# Minibinder design against a SWIM zinc finger family protein from Thomasclavelia spiroformis

Target sequence (possibly a single domain): MHWENMFREIILNRGYEYYVYDAVILENVTKNFIEAIVSVNKEYEVAIILEHDEIVDMHCLCPYAKKGYNCKHMAVVLYKWKELNQSAYEISNEDHLIDQEDAELSNMIKNTSYDRIYNFLYDNLKNDSKLLTKFKEYINKQNNDINKYKKEINQIVKSYLGRNQFISYYQANDSIYDGKLYISRCCNDDR

Starting binder: SLLEILRALKAEMYELMDDGDDDDDDDDDDDDDASVSPANAAMIKALQPIFFRVLRAMAAQSQ

Co-folded model of the target and the binder:
């Protein structure tokens, strides 16, 4: 992957300076997600989304990123991620046997007919109430998460709008309607 | 959907920021930006953790 091409050269140079000064901490790294904090004068949290080892999205709240550009903070994170991948790759070449066990499990499932998988799952769900509960949570997880996030966001919006006590502002944002309007406007965005 | 929530949070946090931008100079350095009001900064600070939790949840679902 040639992520450097996603950035202007001057932004890469500025990001490299931050990287050399070790201004980045990777907080969470998975095959699909990189979360980091970049700190020089201010702290900026950066998220990078990966699909099949390709960058599909990057997020930062700095003003340069607000304009729609790929910022130096994103570049710093990618420099650090590249360094760690090279180190981890050199160490983990000896662990290929573990990947083989996961591949065998995956192939076993893929080679089992739908009917056999269904019957196995049904029988185990029917006879194990803990497993059934886990399965219900799994299939309903997205909707539960969405409602939870909406509640948390609405509470924050309501709290900050009510604090101002400015009559004109209070009347404009008094109702749940105004809070819902922000969320509803996002739901009406086309993709 | 989670994507709609993510977009709403990002737009709201960006709206709370003062963009202070007068031109399109690529040398604009965000490290010196201090124009965000204390009230807006506090709201961004409250919303940002939810934004990252939604991002992590979306990334995990693509596994």
């Amino acid at each position: 992957m040639h992520w450097e091409n996603m950035f202007r050269e001057i932004i890469l140079n500025r990001g490299y300076e931050y990287y050399v000064y070790d201004a980045v901490i990777l907080e969470n790294v998975t095959k699909n997600f990189i979360e980091a904090i970049v700190s020089v004068n201010k702290e900026y949290e950066v998220a990078i989304i990966l699909e099949h080892d390709e960058i599909v999205d990057m997020h930062c709240l700095c003003p340069y990123a607000k304009k729609g550009y790929n910022c130096k903070h994103m570049a710093v994170v990618l420099y650090k991620w590249k360094e760690l991948n090279q180190s981890a790759y050199e160490i983990s070449n000896e662990d290929h046997l573990i990947d083989q066990e996961d591949a065998e499990l995956s192939n076993m499932i893929k080679n089992t007919s739908y009917d056999r998988i269904y019957n196995f799952l049904y029988d185990n769900l029917k006879n194990d109430s803990k497993l059934l509960t886990k399965f219900k949570e799994y299939i309903n997880k997205q909707n539960n998460d969405i409602n939870k996030y909406k509640k948390e966001i609405n509470q924050i919006v309501k709290s900050y709008l009510g604090r101002n006590q400015f009559i004109s502002y209070y009347q404009a944002n008094d109702s749940i309607y105004d809070g819902k309007l922000y969320i509803s406007r996002c739901c009406n965005d086309d993709r | 959907s989670l994507l709609e929530i993510l977009r709403a949070l990002k737009a709201e946090m960006y709206e709370l920021m003062d963009d202070g931008d007068d031109d399109d100079d690529d040398d604009d350095d965000d490290d010196d930006d201090a124009s965000v009001s204390p009230a807006n900064a506090a709201m961004i600070k409250a919303l940002q953790p939810i934004f990252f939790r939604v991002l992590r949840a979306m990334a995990a679902q693509s596994q």

All structures and outcomes described here were predicted by a model, not measured in an experiment.

1. L3W in helix 1, with A42I and I50R in helix 2, was predicted to impair binding severely and was dropped. The variant could not be placed reliably on the target. Of the original residues, only I50 had made steady contact, against target E152 and I153. Putting a charge beside I153 may have been costly, but that change was not tested alone.

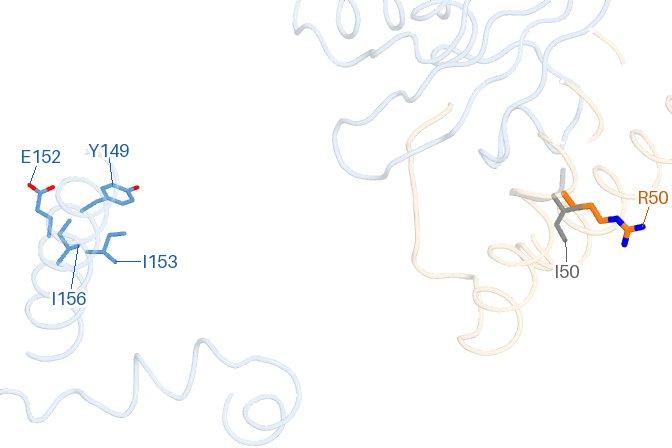
I50R with target Y149, E152, I153 and I156, showing the old side chain in gray, the new one in orange and target residues in blue. In every panel, a dashed line is a polar contact in that particular model; a bond that most other predictions lack is treated as absent in the text.

2. D27A in the acidic loop, with F52M and L55G in helix 2, was superior by the score and gave the new parent sequence. Position 27 remained peripheral. M52 kept most of the phenylalanine's partners (target E35, E45 and A47), while G55 largely gave up packing against target F33, I49 and H59. The binder shifted, bringing helix 1 against target I49, E51 and V56. Less bulk on helix 2 may have allowed this movement.

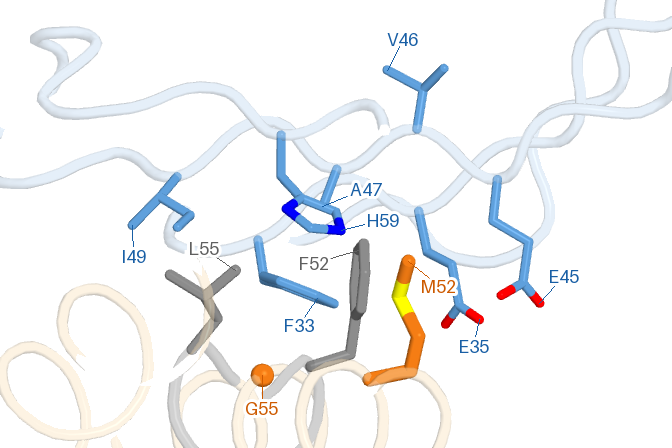
F52M and L55G with target F33, E35, E45, A47, I49 and H59.

3. R7Y and A8G in helix 1, with S35Y in the loop, were predicted to diminish binding and were not kept. R7 had formed a salt bridge with target D57, hydrogen-bonded to the V56 backbone and rested on Y177, whereas tyrosine only lay against D57. Positions 8 and 35 made little or no contact. Both the lost polar interactions and glycine's tendency to loosen helices could have contributed.

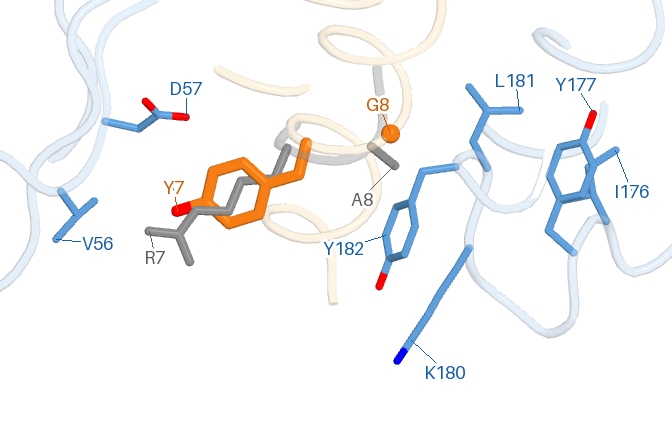
R7Y and A8G with target V56, D57, Y177 and L181.

4. F51Y in helix 2 was predicted to improve binding and entered the parent sequence. Phenylalanine had touched target F33, A47 and H59, and tyrosine retained only H59. Elsewhere, binder L3, K10 and I50 gained packing with target I49, H59 and I153, respectively. The benefit may have come from this resettling, since the ring's own contacts did not explain it.

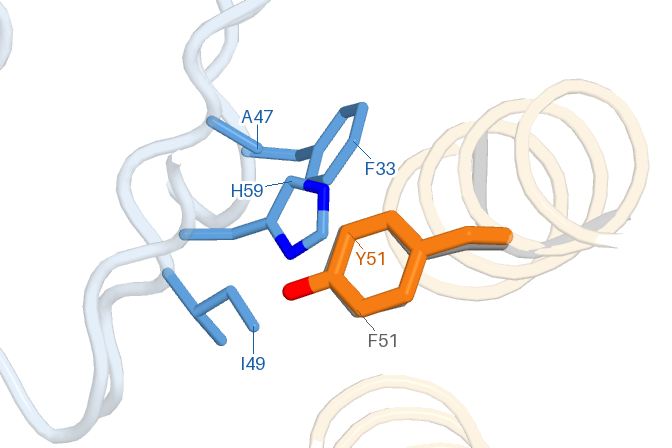
F51Y with target F33, A47, I49 and H59.

5. M58E, late in helix 2, was predicted to be highly damaging and was discarded. Methionine had rested against target N32 and I49, and with glutamate the model found no dependable binding arrangement. A carboxylate was probably ill suited to the nonpolar surface of I49, where it would have to shed water.

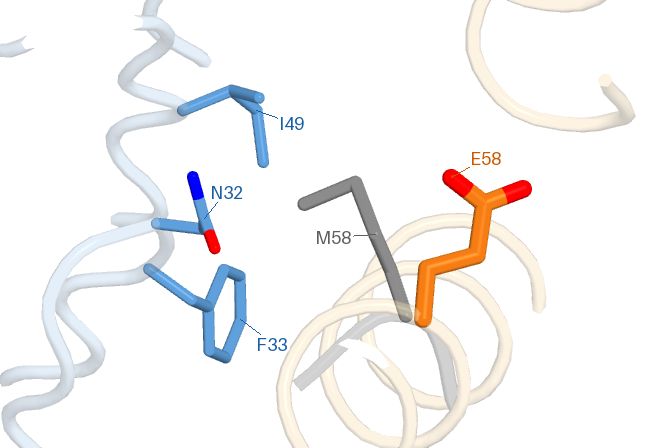
M58E with target N32, F33 and I49.

6. Y51L in helix 2 was far inferior by the score, so tyrosine stayed. Leucine still reached target H59, but binder Q48 lost its hydrogen bond to that histidine, and binder L3 left target I49 and V56. A flat aromatic ring may have supported this region better than a branched side chain.

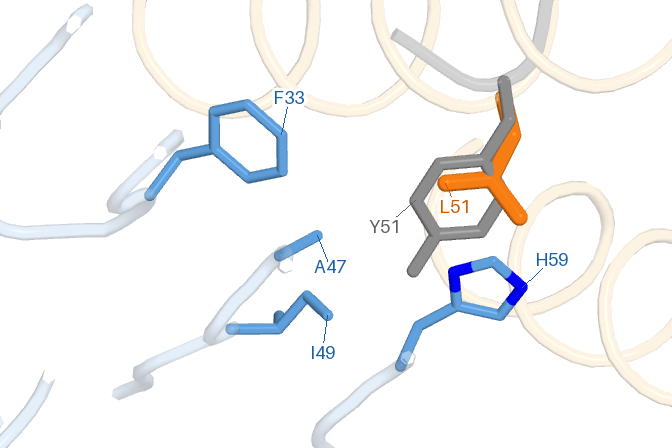
Y51L with target F33, A47, I49 and H59.

7. Q48K in helix 2 was predicted to impair binding and was rejected. Glutamine had hydrogen-bonded to target E45 and H59. Lysine formed a salt bridge with E45 and kept the packing against target H59 and L61, but lost the hydrogen bond to H59. An amide, which can both donate and accept hydrogen bonds, seemed the better match.

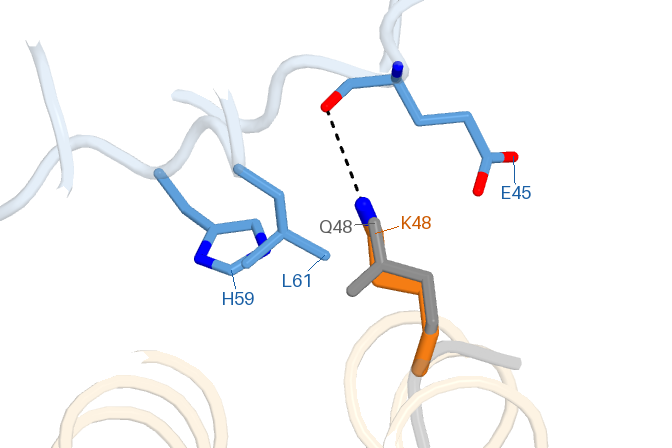
Q48K with target E45, H59 and L61.

8. G20P in the loop, with A46V and I50L in helix 2, was predicted to boost binding, and all three joined the parent sequence. Where glycine had lacked a steady partner, proline lay against target P63, K66 and K67, and the backbones of binder Y14 and M17 gained hydrogen bonds to K66. V46 stayed on target I156, while L50 kept target I153 and exchanged E152 and I156 for Y149. Proline may have stiffened the loop usefully, although its contribution was not isolated.

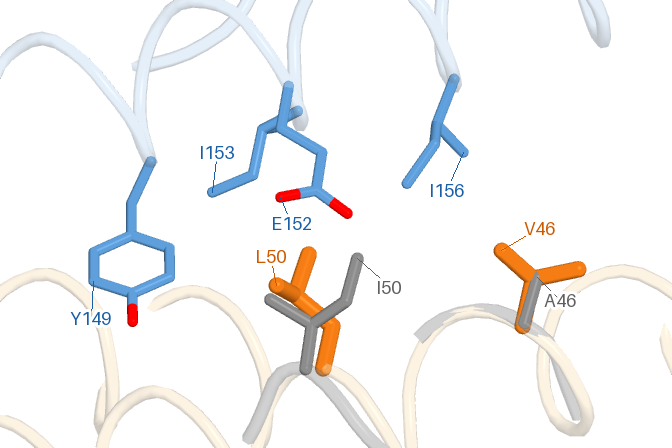
I50L and A46V with target Y149, E152, I153 and I156.

9. The variant carrying L3Y and E15N in helix 1 and V46F in helix 2 was inferior by the score and was set aside. Y3 added a hydrogen bond to the target V56 backbone, N15 had no steady partner, and position 46 moved from target I156 to Y160. The binder shifted, separating its L2 from target I146 and Y149 and breaking R7's hydrogen bond to V56. The larger rings may have displaced the helices.

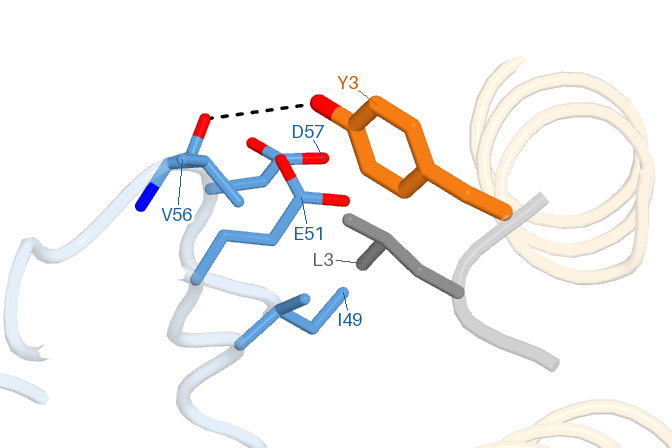
L3Y with target I49, E51, V56 and D57.

10. M58F in helix 2 was predicted to be tolerated but offered no advantage, so methionine remained. Phenylalanine kept target N32 and I49 and traded F33 for E51. Set beside the glutamate result, this suggested that nonpolar character mattered more here than exact shape.

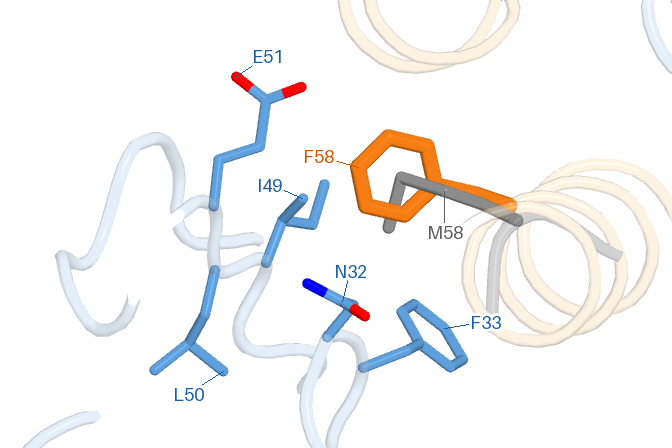
M58F with target N32, F33, I49 and E51.

11. I5L and E12M in helix 1, with Q61E in helix 2, scored about level with the parent sequence and were not adopted. L5 kept target I146 and added Y149 and K150. M12 met target I153, giving up glutamate's contacts with L181, I183 and the S184 backbone. E61 replaced a hydrogen bond to target D145 with a close approach of like charges. Gains and losses may have cancelled.

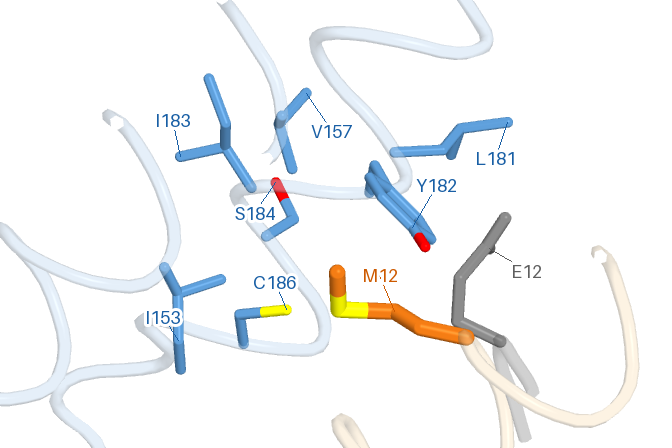
E12M with target I153, L181, I183 and S184.

12. L3V in helix 1, with N40E and A59Q in helix 2, was predicted to be damaging and was dropped. The shorter V3 touched target E51 instead of the hydrophobic I49 and V56. E40 lost asparagine's hydrogen bond to target Y160, while Q59 stayed on target T30. Either loss could have accounted for the decline.

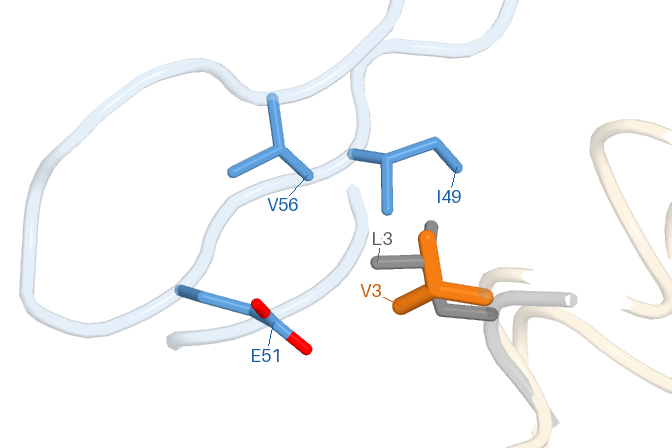
L3V with target I49, E51 and V56.

13. A8L, L9M and E12M, all in helix 1, left predicted binding essentially unchanged, and the parent sequence stood. Alanine had fitted against target G179 and K180, whereas leucine only grazed N173. M9 preserved the contact with target I153, and M12 moved from the target's L181 region to I153 and Y169. The new packing may have offset what was lost.

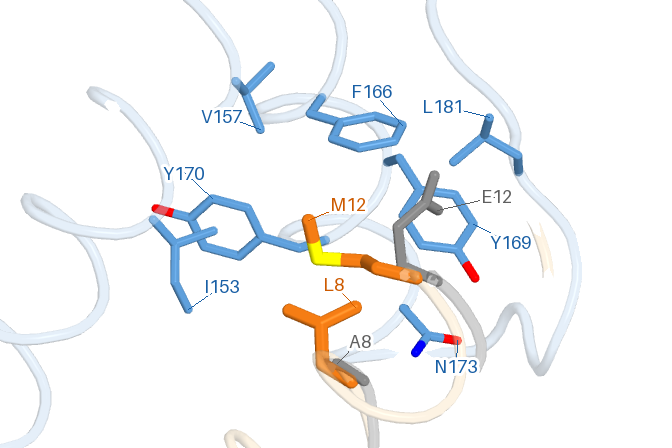
E12M and A8L with target I153, Y169, N173 and L181.

14. L9M and E12M, this time with D32V in the loop, were predicted to be neutral and were not carried forward. M9 again lay on target I153, M12 now met target V157, and V32 merely brushed target P63. The varying partners of M12 suggested that it had no single preferred pocket.

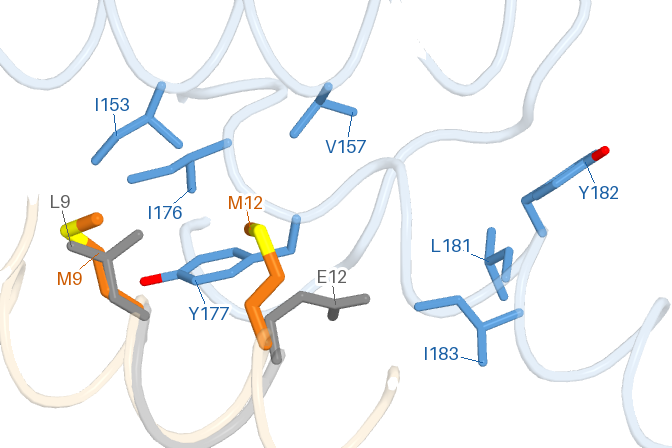
E12M and L9M with target I153, V157, L181 and I183.

15. D28N in the loop, with L50Q and the reversion Y51F in helix 2, was predicted to be tolerated without benefit, leaving the parent sequence in place. N28 lost the salt bridge to target K72, Q50 lay against target I153 and I156, and F51 added target F33 to A47 and H59. Tyrosine's earlier advantage may have depended on context or been balanced here by the other changes.

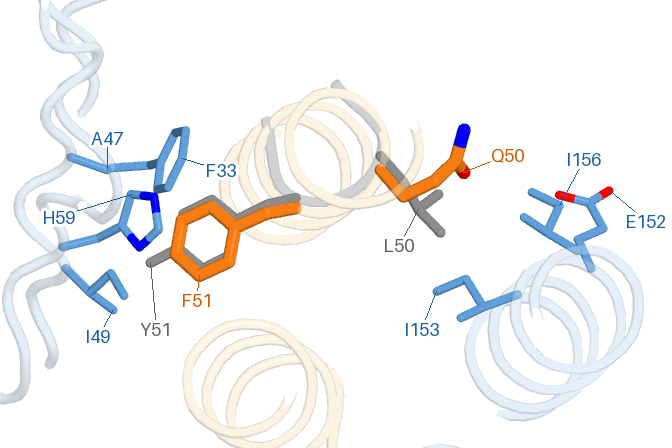
Y51F and L50Q with target F33, A47, H59, I153 and I156.

16. R56M in helix 2 was predicted to diminish binding, and arginine was retained. Methionine still covered target F33 but could not replace the salt bridge to target E35. Binder R7 also lost its salt bridge to target D57. Arginine probably suited this site because it supplied both a nonpolar stem and a charged tip.

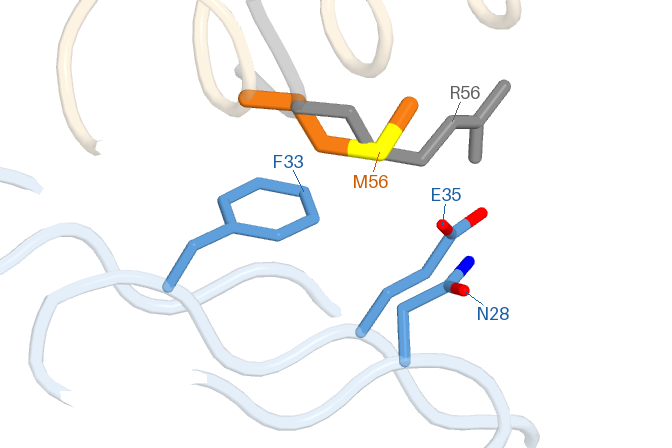
R56M with target N28, F33 and E35.

The best design overall was variant 8, which carried G20P, D27A, A46V, I50L, F51Y, F52M and L55G. It was far superior to the starting binder by the score, and its interface was predicted with confidence.

Final binder: SLLEILRALKAEMYELMDDPDDDDDDADDDDDDASVSPANAAMIKVLQPLYMRVGRAMAAQSQ

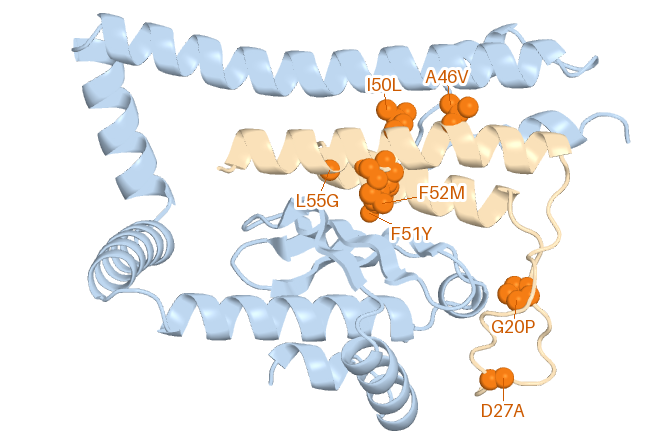
The final complex, with the target in pale blue, the binder in pale orange and side chains that differ from the start as orange spheres.

The predictions favored nonpolar side chains on two target surfaces. Binder L3, L6, M52 and M58 covered the strands around target F33, A47, I49 and V56. Binder L2, I5, L9, M43, V46, L50 and V54 covered the helix bearing target I146, Y149, I153 and I156. Single changes supported an aromatic ring at binder position 51, beside target H59, and methionine or phenylalanine at position 58. Proline at 20 and reduced bulk at 52 and 55 were favored as parts of combined changes.

Among polar contacts, the predictions favored glutamine at binder position 48 for target H59, arginine at 56 for target E35 and, less certainly, arginine at 7 for target D57. The binder's acidic loop paired with target R8, K42, K66 and K72, though its importance was little tested. The clearest things to avoid were a negative charge at binder position 58, leucine at 51, lysine at 48 and loss of the positive charge at 56. Arginine at 50, tyrosine or valine at 3 and phenylalanine at 46 were also suspect, but appeared only alongside other changes.